The target was avidin from Alphaproteobacteria.

Target sequence: MKKFLACALFLGAAFVTPAQAQTVRAGTYNVEGTNLDGSAYKGTAKISLTSETTCAIEWKTGSSTSSGICMLYGDSFAAGYVLGKAVGLVVYKVNDDGSLEGAWTISGKDGSGTENLTPQ

Starting nanobody, numbered sequentially along the chain: QVQLQESGGGLVQPGGSLRLSCAASGTNISISTNGWYRQAPGKERELVASITTGSMKLYAESVEGRFTISRDNVKNTLYLQMNSLKPEDTAMYYCRDSKTKSWGQGTQVTVSS

A model of the two together, with the target as the first chain:
């Protein structure tokens, strides 16, 4: 699925695609999300760089903590995590303001939850 | 043979700006993830910023908001715009091309009053 951005064709800087300014920031984020049953959760997450395209991510939601790895490839940003014996995946849309809009799934369950990260 | 050549380093006062360039030959940097690293004396080399083939950018927390990575695919050149420089930014700065795992020789940045 491709998103098309219409840019104003005028004097300022002549931008064609503002989406080229997508940035994933290391640091601490506020977490707001929804579970598979629709219930809300919140907490914090921390993203730490591990290479040019990889990172570690740790979540603290309620009394739970979980950890994972993340990767940038092309225009995609995704993380994998382990929760007990379950394996999860989350894919984030990277917004211009540095917020991350994610959808996640977890092994053994159908469907997806949501998760939004906002830089602190 | 792949060659990466950094330039644009120098001596600058705190609060100042510098623009680093990394000219590449022997590889097309537009089809690779490219990165800027730095190494201060007695410290390990650390990633400062990277840019993917899709132009998604990643910054170390210590430079976020002050540094901007960019790439000119026509000139085959990677850039690092460094603003609001601090003494702790003093280091040798290196560019890297991840596809070829190639490094430049570095350019010195010194931030001092």
């Amino acid at each position: 699925m491709k998103k098309f951005l219409a840019c104003a064709l005028f004097l300022g800087a002549a931008f064609v695609t503002p989406a080229q300014a997508q940035t994933v920031r290391a640091g601490t984020y506020n977490v707001e999300g929804t579970n598979l049953d629709g219930s809300a959760y919140k907490g914090t997450a921390k993203i730490s760089l591990t290479s040019e395209t990889t990172c570690a991510i740790e979540w603290k939601t309620g009394s739970s903590t979980s950890s994972g790895i993340c990767m940038l490839y092309g225009d995609s940003f995704a993380a994998g995590y382990v929760l007990g014996k379950a394996v999860g995946l989350v894919v984030y849309k990277v917004n211009d303001d540095g917020s991350l809009e994610g959808a996640w799934t977890i092994s053994g369950k159908d469907g997806s939850g949501t998760e939004n990260l906002t830089p602190q | 043979q792949v060659q990466l050549q950094e330039s644009g380093g120098g001596l600058v006062q705190p609060g100042g700006s510098l623009r680093l360039s990394c000219a590449a030959s022997g590889t097309n940097i537009s089809i690779s993830t490219n990165g800027w690293y730095r190494q201060a004396p007695g410290k390990e080399r650390e990633l400062v910023a990277s840019i993917t083939t899709g132009s998604m950018k990643l910054y170390a927390e210590s430079v976020e908001g002050r540094f901007t990575i960019s790439r000119d695919n026509v000139k085959n050149t990677l850039y690092l715009q460094m603003n609001s420089l601090k003494p702790e930014d003093t280091a040798m700065y290196y560019c890297r091309d991840s596809k070829t795992k190639s490094w430049g020789q570095g350019t010195q940045v010194t931030v001092s009053s």

All structures, and every gain or loss in binding, came from computation and were not checked by experiment.

## Step 1: T53->S + M56->F + S98->K

In the binder's CDR2, M56 lay against target Q22, L72, D75, S76 and V94, while T53 grazed target G74. S98 in CDR3 just reached target E52. The triple mutant was a poorer predicted binder than the starting design. It could not be placed reliably on avidin, so contacts could not identify the harmful mutation.

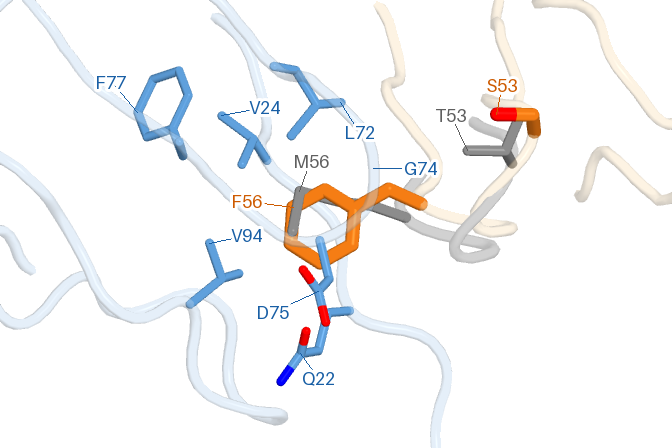
Binder M56->F and T53->S near target Q22, L72, G74 and V94, with old side chains gray, new ones orange and target residues blue. Throughout, dashed lines are the polar contacts of just the one model drawn; the text goes by what most predictions agree on, which may be fewer bonds.

## Step 2: M56->R

Binder M56, whose neighbors included the hydrophobic target residues L72 and V94, was now changed alone. Arginine underperformed in silico, and its binding mode was uncertain. A charged guanidinium group probably suited this partly nonpolar patch less well than methionine's thioether.

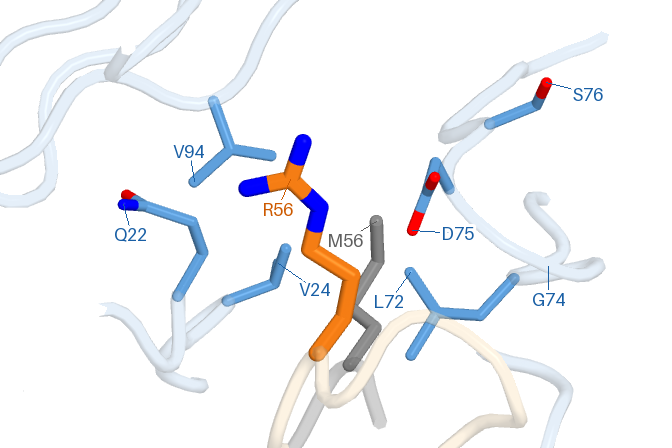
Binder M56->R among target Q22, L72, D75 and V94.

## Step 3: T33->Y + M56->N

T33 in CDR1 rested on target E52 and T53, and binder M56 covered the patch around target L72. Replacing both gave a poorer predicted binder with no dependable pose. Tyrosine may have been too bulky, or asparagine too short and polar.

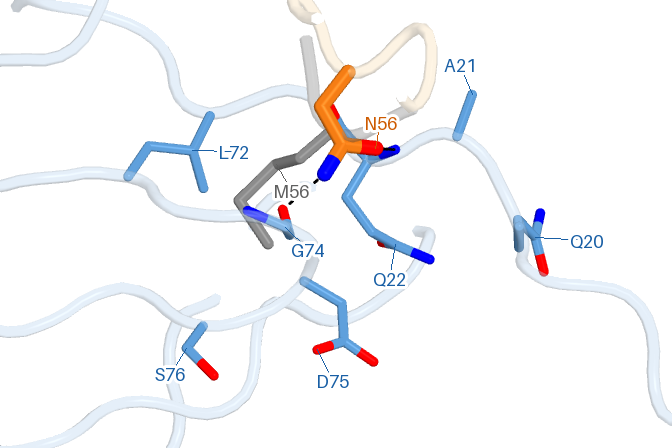
Binder M56->N beside target Q22, L72 and D75.

## Step 4: M56->R + L58->M

Arginine again replaced binder M56, alongside a mutation of CDR2 residue L58, which touched target V24 and L49. The pair underperformed the incumbent in silico and yielded no trustworthy complex. Since M56->R had lost by itself, this said little about L58->M.

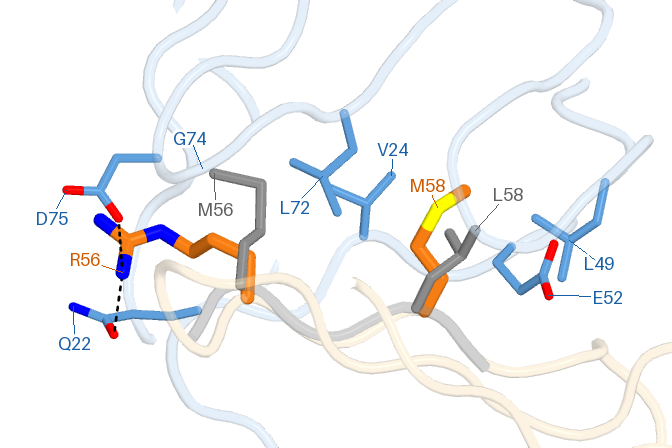
Binder M56->R + L58->M with target Q22, V24, L49 and L72.

## Step 5: G54->A + M56->L

G54 in CDR2 only brushed target G74 and D75, beside the patch held by binder M56. The variant was a poorer predicted binder, without a well-defined pose. Leucine kept the hydrophobic character but may have fitted less well because it is branched, though its effect was not isolated.

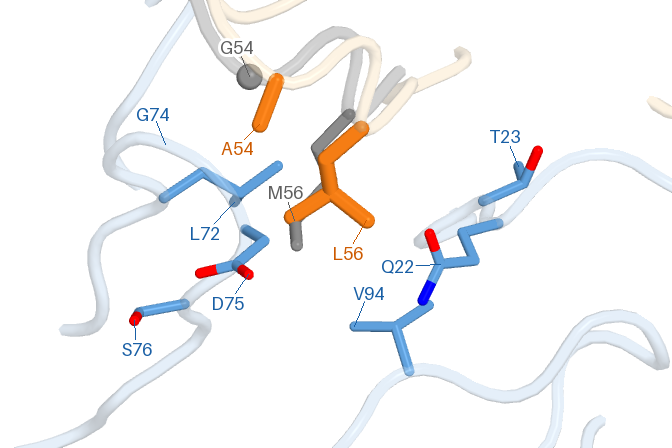
Binder G54->A + M56->L near target L72, G74, D75 and V94.

## Step 6: T52->E + K57->H

In CDR2, T52 contacted target L72 and G74 and hydrogen-bonded to the latter's backbone, while K57 paired its main chain with target Q22 and V24. In silico, the double mutant underperformed. No reliable pose emerged, but a long, charged glutamate plausibly fitted badly in the threonine's place.

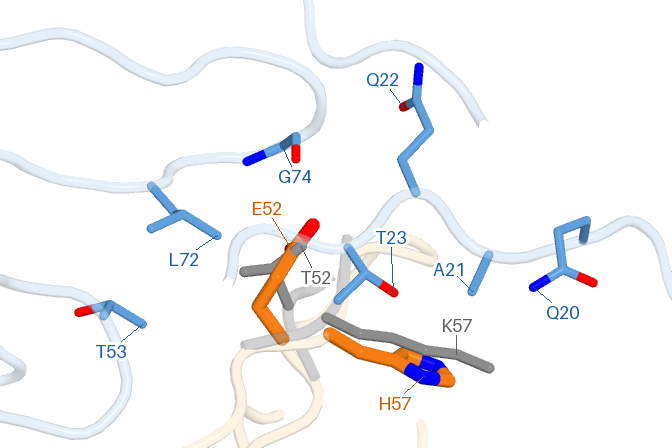
Binder T52->E + K57->H with target Q22, T23, L72 and G74.

## Step 7: R96->N

R96 in CDR3 formed a salt bridge with target E52. Asparagine made a poorer predicted binder, so the starting design remained the incumbent. The complex was too uncertain to inspect, but a short polar amide may have offered neither charge pairing nor nonpolar surface in its place.

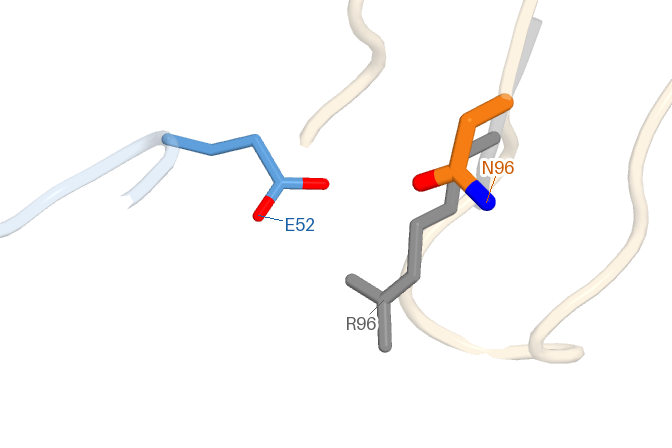
Binder R96->N beside target E52.

## Step 8: T53->D + G54->A + S98->H

All three binder residues made only glancing contacts: T53 with target G74, G54 with target G74 and D75, and S98 with target E52. This combination outperformed the starting design in silico and became the incumbent.

Binder D53 stayed peripheral, but A54 settled against target G74 and D75. Binder H98 hydrogen-bonded to target E52 and leaned on it and target T53. Elsewhere, binder Y37 and Y59 gained hydrogen bonds to the backbones of target E52 and A26, respectively. Closer packing probably helped, although no single mutation could take the credit.

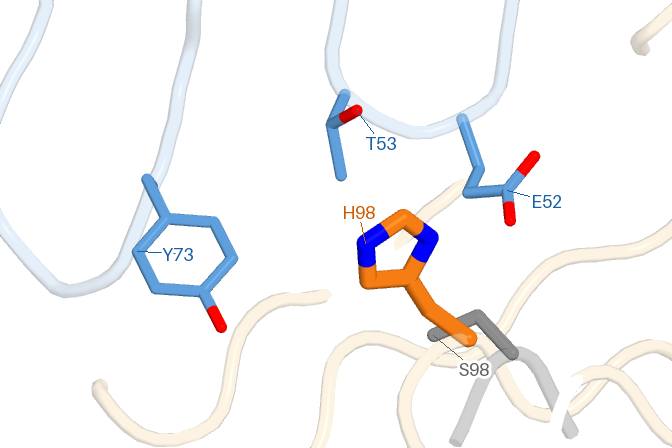
Binder S98->H near target E52, T53 and Y73.

## Step 9: Y59->M + H98->G

Y59 in CDR2 lay on target T23 and made main-chain hydrogen bonds with target V24 and A26. The newly acquired binder H98 engaged target E52 and T53. The result was a better predicted binder, and both mutations were kept.

Binder M59 preserved the main-chain bonds without touching target T23, and binder G98 scarcely reached target E52, so the histidine's bond was dispensable here. Binder L58 picked up target T53 and L72, suggesting that the smaller residues let CDR2 sit more snugly.

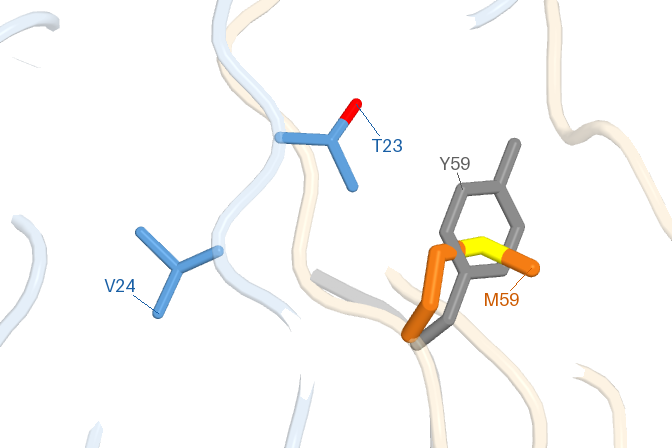
Binder Y59->M alongside target T23 and V24.

## Step 10: L58->M

Binder L58 now sat among target V24, L49, T53 and L72. Methionine outperformed it in silico and was carried forward. It touched the same residues, while binder T52 lost its hydrogen bond to target G74, so the contacts did not explain the gain. An unbranched chain may have adapted better to this largely hydrophobic surface.

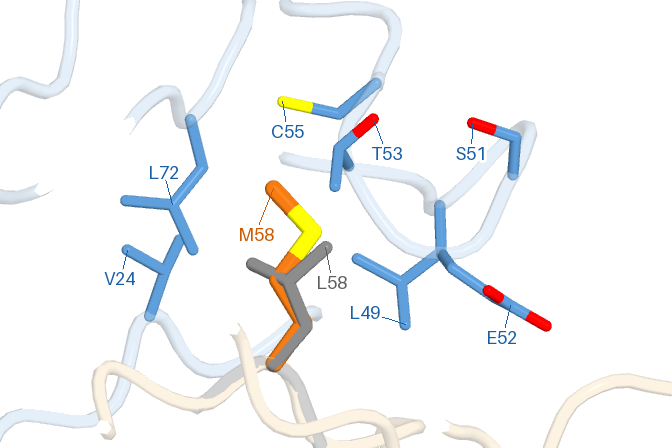
Binder L58->M among target V24, L49, T53 and L72.

## Step 11: A54->G + M59->Y

These two reversions removed binder A54, which rested on target G74, and binder M59, whose backbone paired with target V24 and A26. The variant was a far poorer predicted binder than the incumbent.

Glycine made only faint contact, and tyrosine regained target T23 but lacked the main-chain bonds. Framework L47 and E61 also lost target L49 and A26, respectively. Tyrosine had allowed that backbone pairing earlier, so any strain it caused probably depended on the surrounding residues.

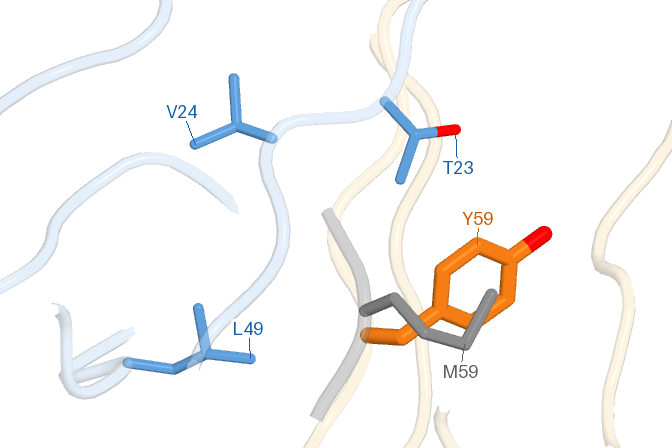
Binder M59->Y near target T23, V24 and L49.

## Step 12: K57->Q + R96->Y

Binder K57 lay against target A21 and T23 while bonding through its backbone to target Q22 and V24. Binder R96 still made its salt bridge with target E52. Together the mutations produced a better predicted binder, the new incumbent.

Glutamine kept the lysine's contacts, and tyrosine replaced the salt bridge with packing. Binder Y37 and T52 recovered hydrogen bonds to the backbones of target E52 and G74, respectively, which may have outweighed the lost charge pair. Neither mutation was tested alone.

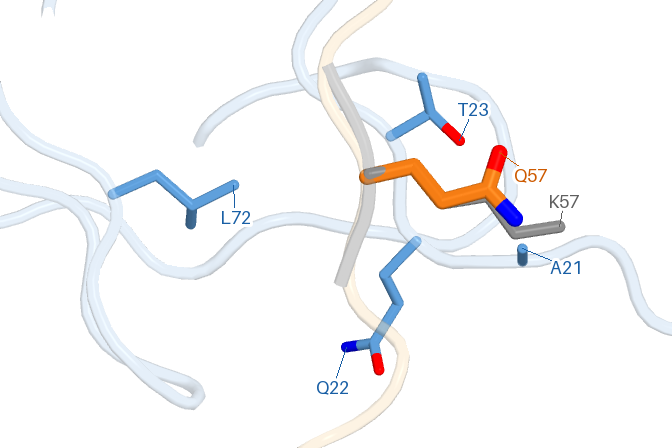
Binder K57->Q beside target A21, Q22 and T23.

## Step 13: Y96->V

Binder Y96 had target E52 as its only partner. With valine, predicted binding was essentially unchanged, and the incumbent kept its tyrosine. Valine hardly reached the glutamate, implying that the ring's contact contributed little.

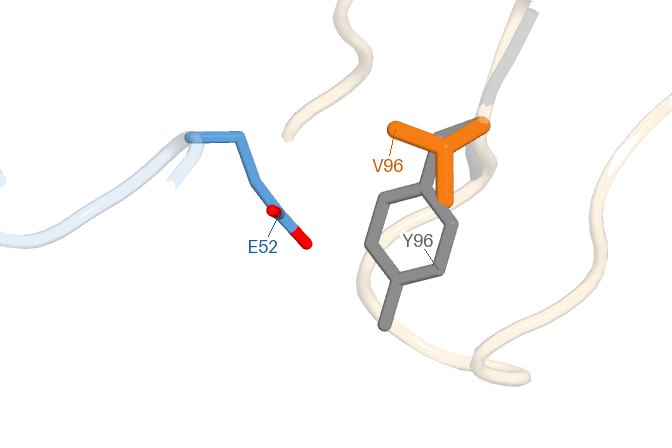
Binder Y96->V next to target E52.

## Step 14: S50->T + T52->I

In CDR2, S50 and T52 hydrogen-bonded to the backbones of target E52 and G74, respectively. The mutant underperformed in silico by a wide margin and had no credible pose. Isoleucine lacks a hydroxyl, and threonine adds a methyl group to serine, so lost bonding or crowding could have been responsible.

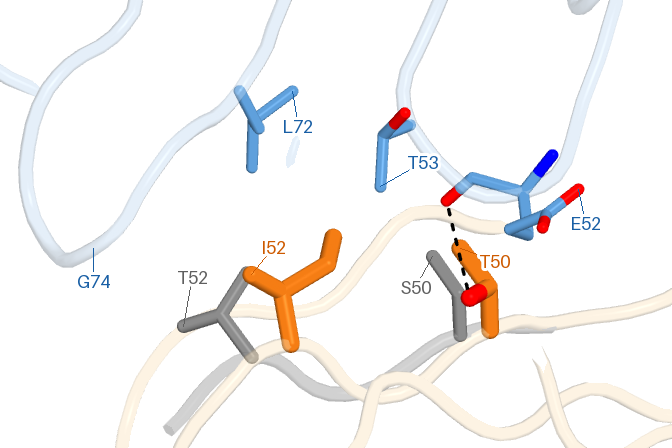
Binder S50->T + T52->I with target E52, T53, L72 and G74.

## Step 15: M56->T + Q57->Y + M58->V

Binder M56 touched target Q22, L72, D75 and V94, binder Q57 ran along target A21 to V24, and binder M58 met target L49, E52, T53 and L72. Changing all three made a much poorer predicted binder. Its placement was unreliable, but short, beta-branched residues probably could not cover the surfaces the methionines had reached.

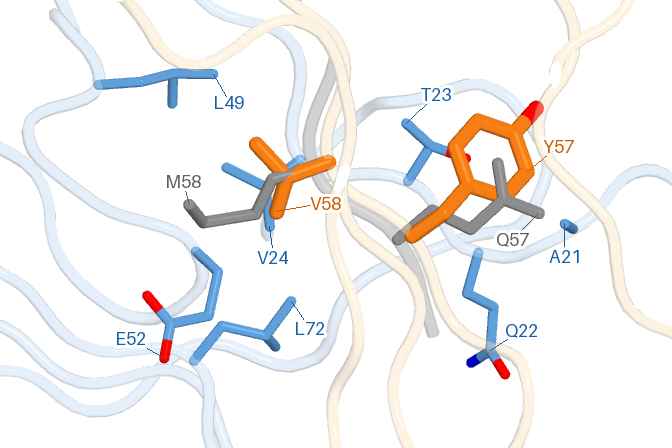
Binder Q57->Y and M58->V, superimposed on the incumbent's pose, near target T23, V24, L49 and L72.

## Step 16: D53->N + M56->D

Binder D53 only skimmed target G74, whereas binder M56 occupied the patch around target L72 and V94. This pair underperformed heavily in silico.

Binder N53 made no consistent contact. Binder D56 hydrogen-bonded to the backbone of target Q22 and still touched target L72, but lost target D75 and V94. Binder T52 also let go of target G74. The new bond apparently could not offset lost packing and a negative charge near target D75.

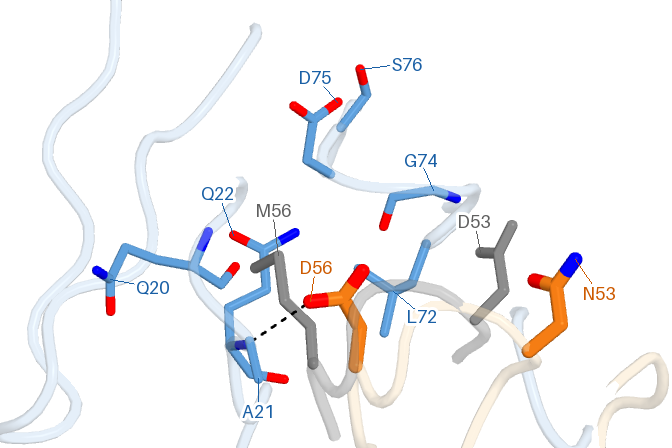
Binder D53->N + M56->D with target Q22, L72, G74 and D75.

## Step 17: S50->D + D53->N

Binder S50 sat against target E52 and bonded to its backbone, while binder D53 lay at the fringe by target G74. A far poorer predicted binder resulted, with no convincing pose. Repulsion between the new aspartate and target E52 was a plausible cause, though D53->N, present in both this loss and the previous one, could not be cleared.

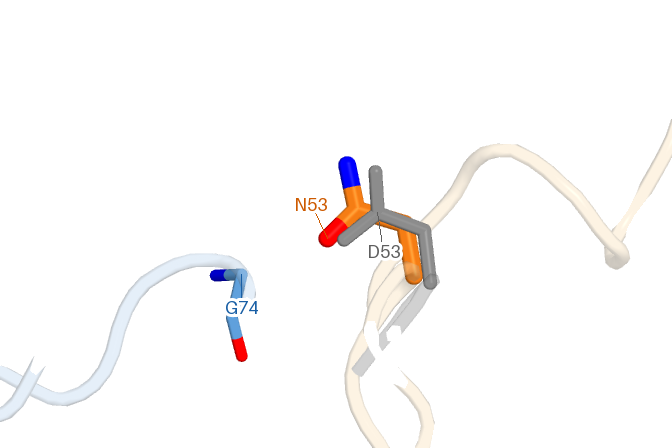
Binder D53->N, overlaid on the incumbent's pose, beside target G74.

## What the predictions favored

The best design came from step 12 and was a far better predicted binder than the start, with a confidently modelled interface. It carried T53->D + G54->A + K57->Q + L58->M + Y59->M + R96->Y + S98->G.

Final sequence: QVQLQESGGGLVQPGGSLRLSCAASGTNISISTNGWYRQAPGKERELVASITDASMQMMAESVEGRFTISRDNVKNTLYLQMNSLKPEDTAMYYCYDGKTKSWGQGTQVTVSS

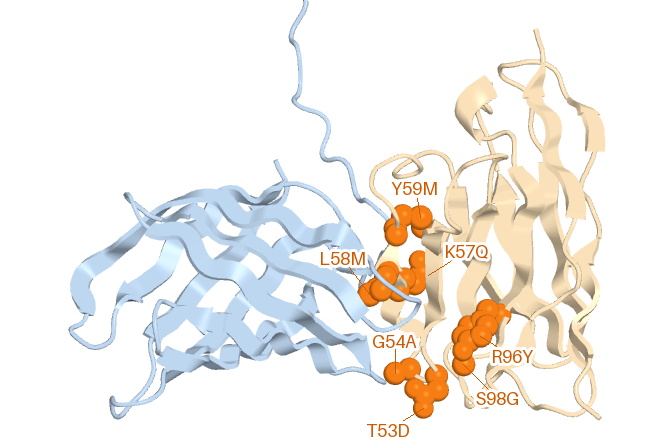
The final complex, with avidin pale blue, the nanobody pale orange and side chains that differ from the start as orange spheres.

CDR2 carried most of the modelled interface. The predictions favored flexible, hydrophobic methionines at binder positions 56 and 58, covering target L49, L72 and V94. Binder Q57 and M59 paired their backbones with target Q22, V24 and A26, while a small alanine at binder position 54 fitted against target G74 and D75.

Target E52 was the other focus, surrounded by binder T33, Y37, L47 and S50. The favored designs retained small hydroxyl side chains at binder positions 50 and 52 for bonding to the target backbone. Binder position 96 ultimately needed no charge, with tyrosine and valine faring alike, and glycine sufficed at 98. The salt bridge from framework E64 to target R25 was present but never tested.

The predictions disfavored arginine at binder position 56 and, in the starting background, asparagine at 96. On the weaker evidence of combined mutations, they also argued against the other replacements tried for M56, shortening M58, reverting A54 and M59 together, and adding bulk or negative charge at binder positions 50 and 52.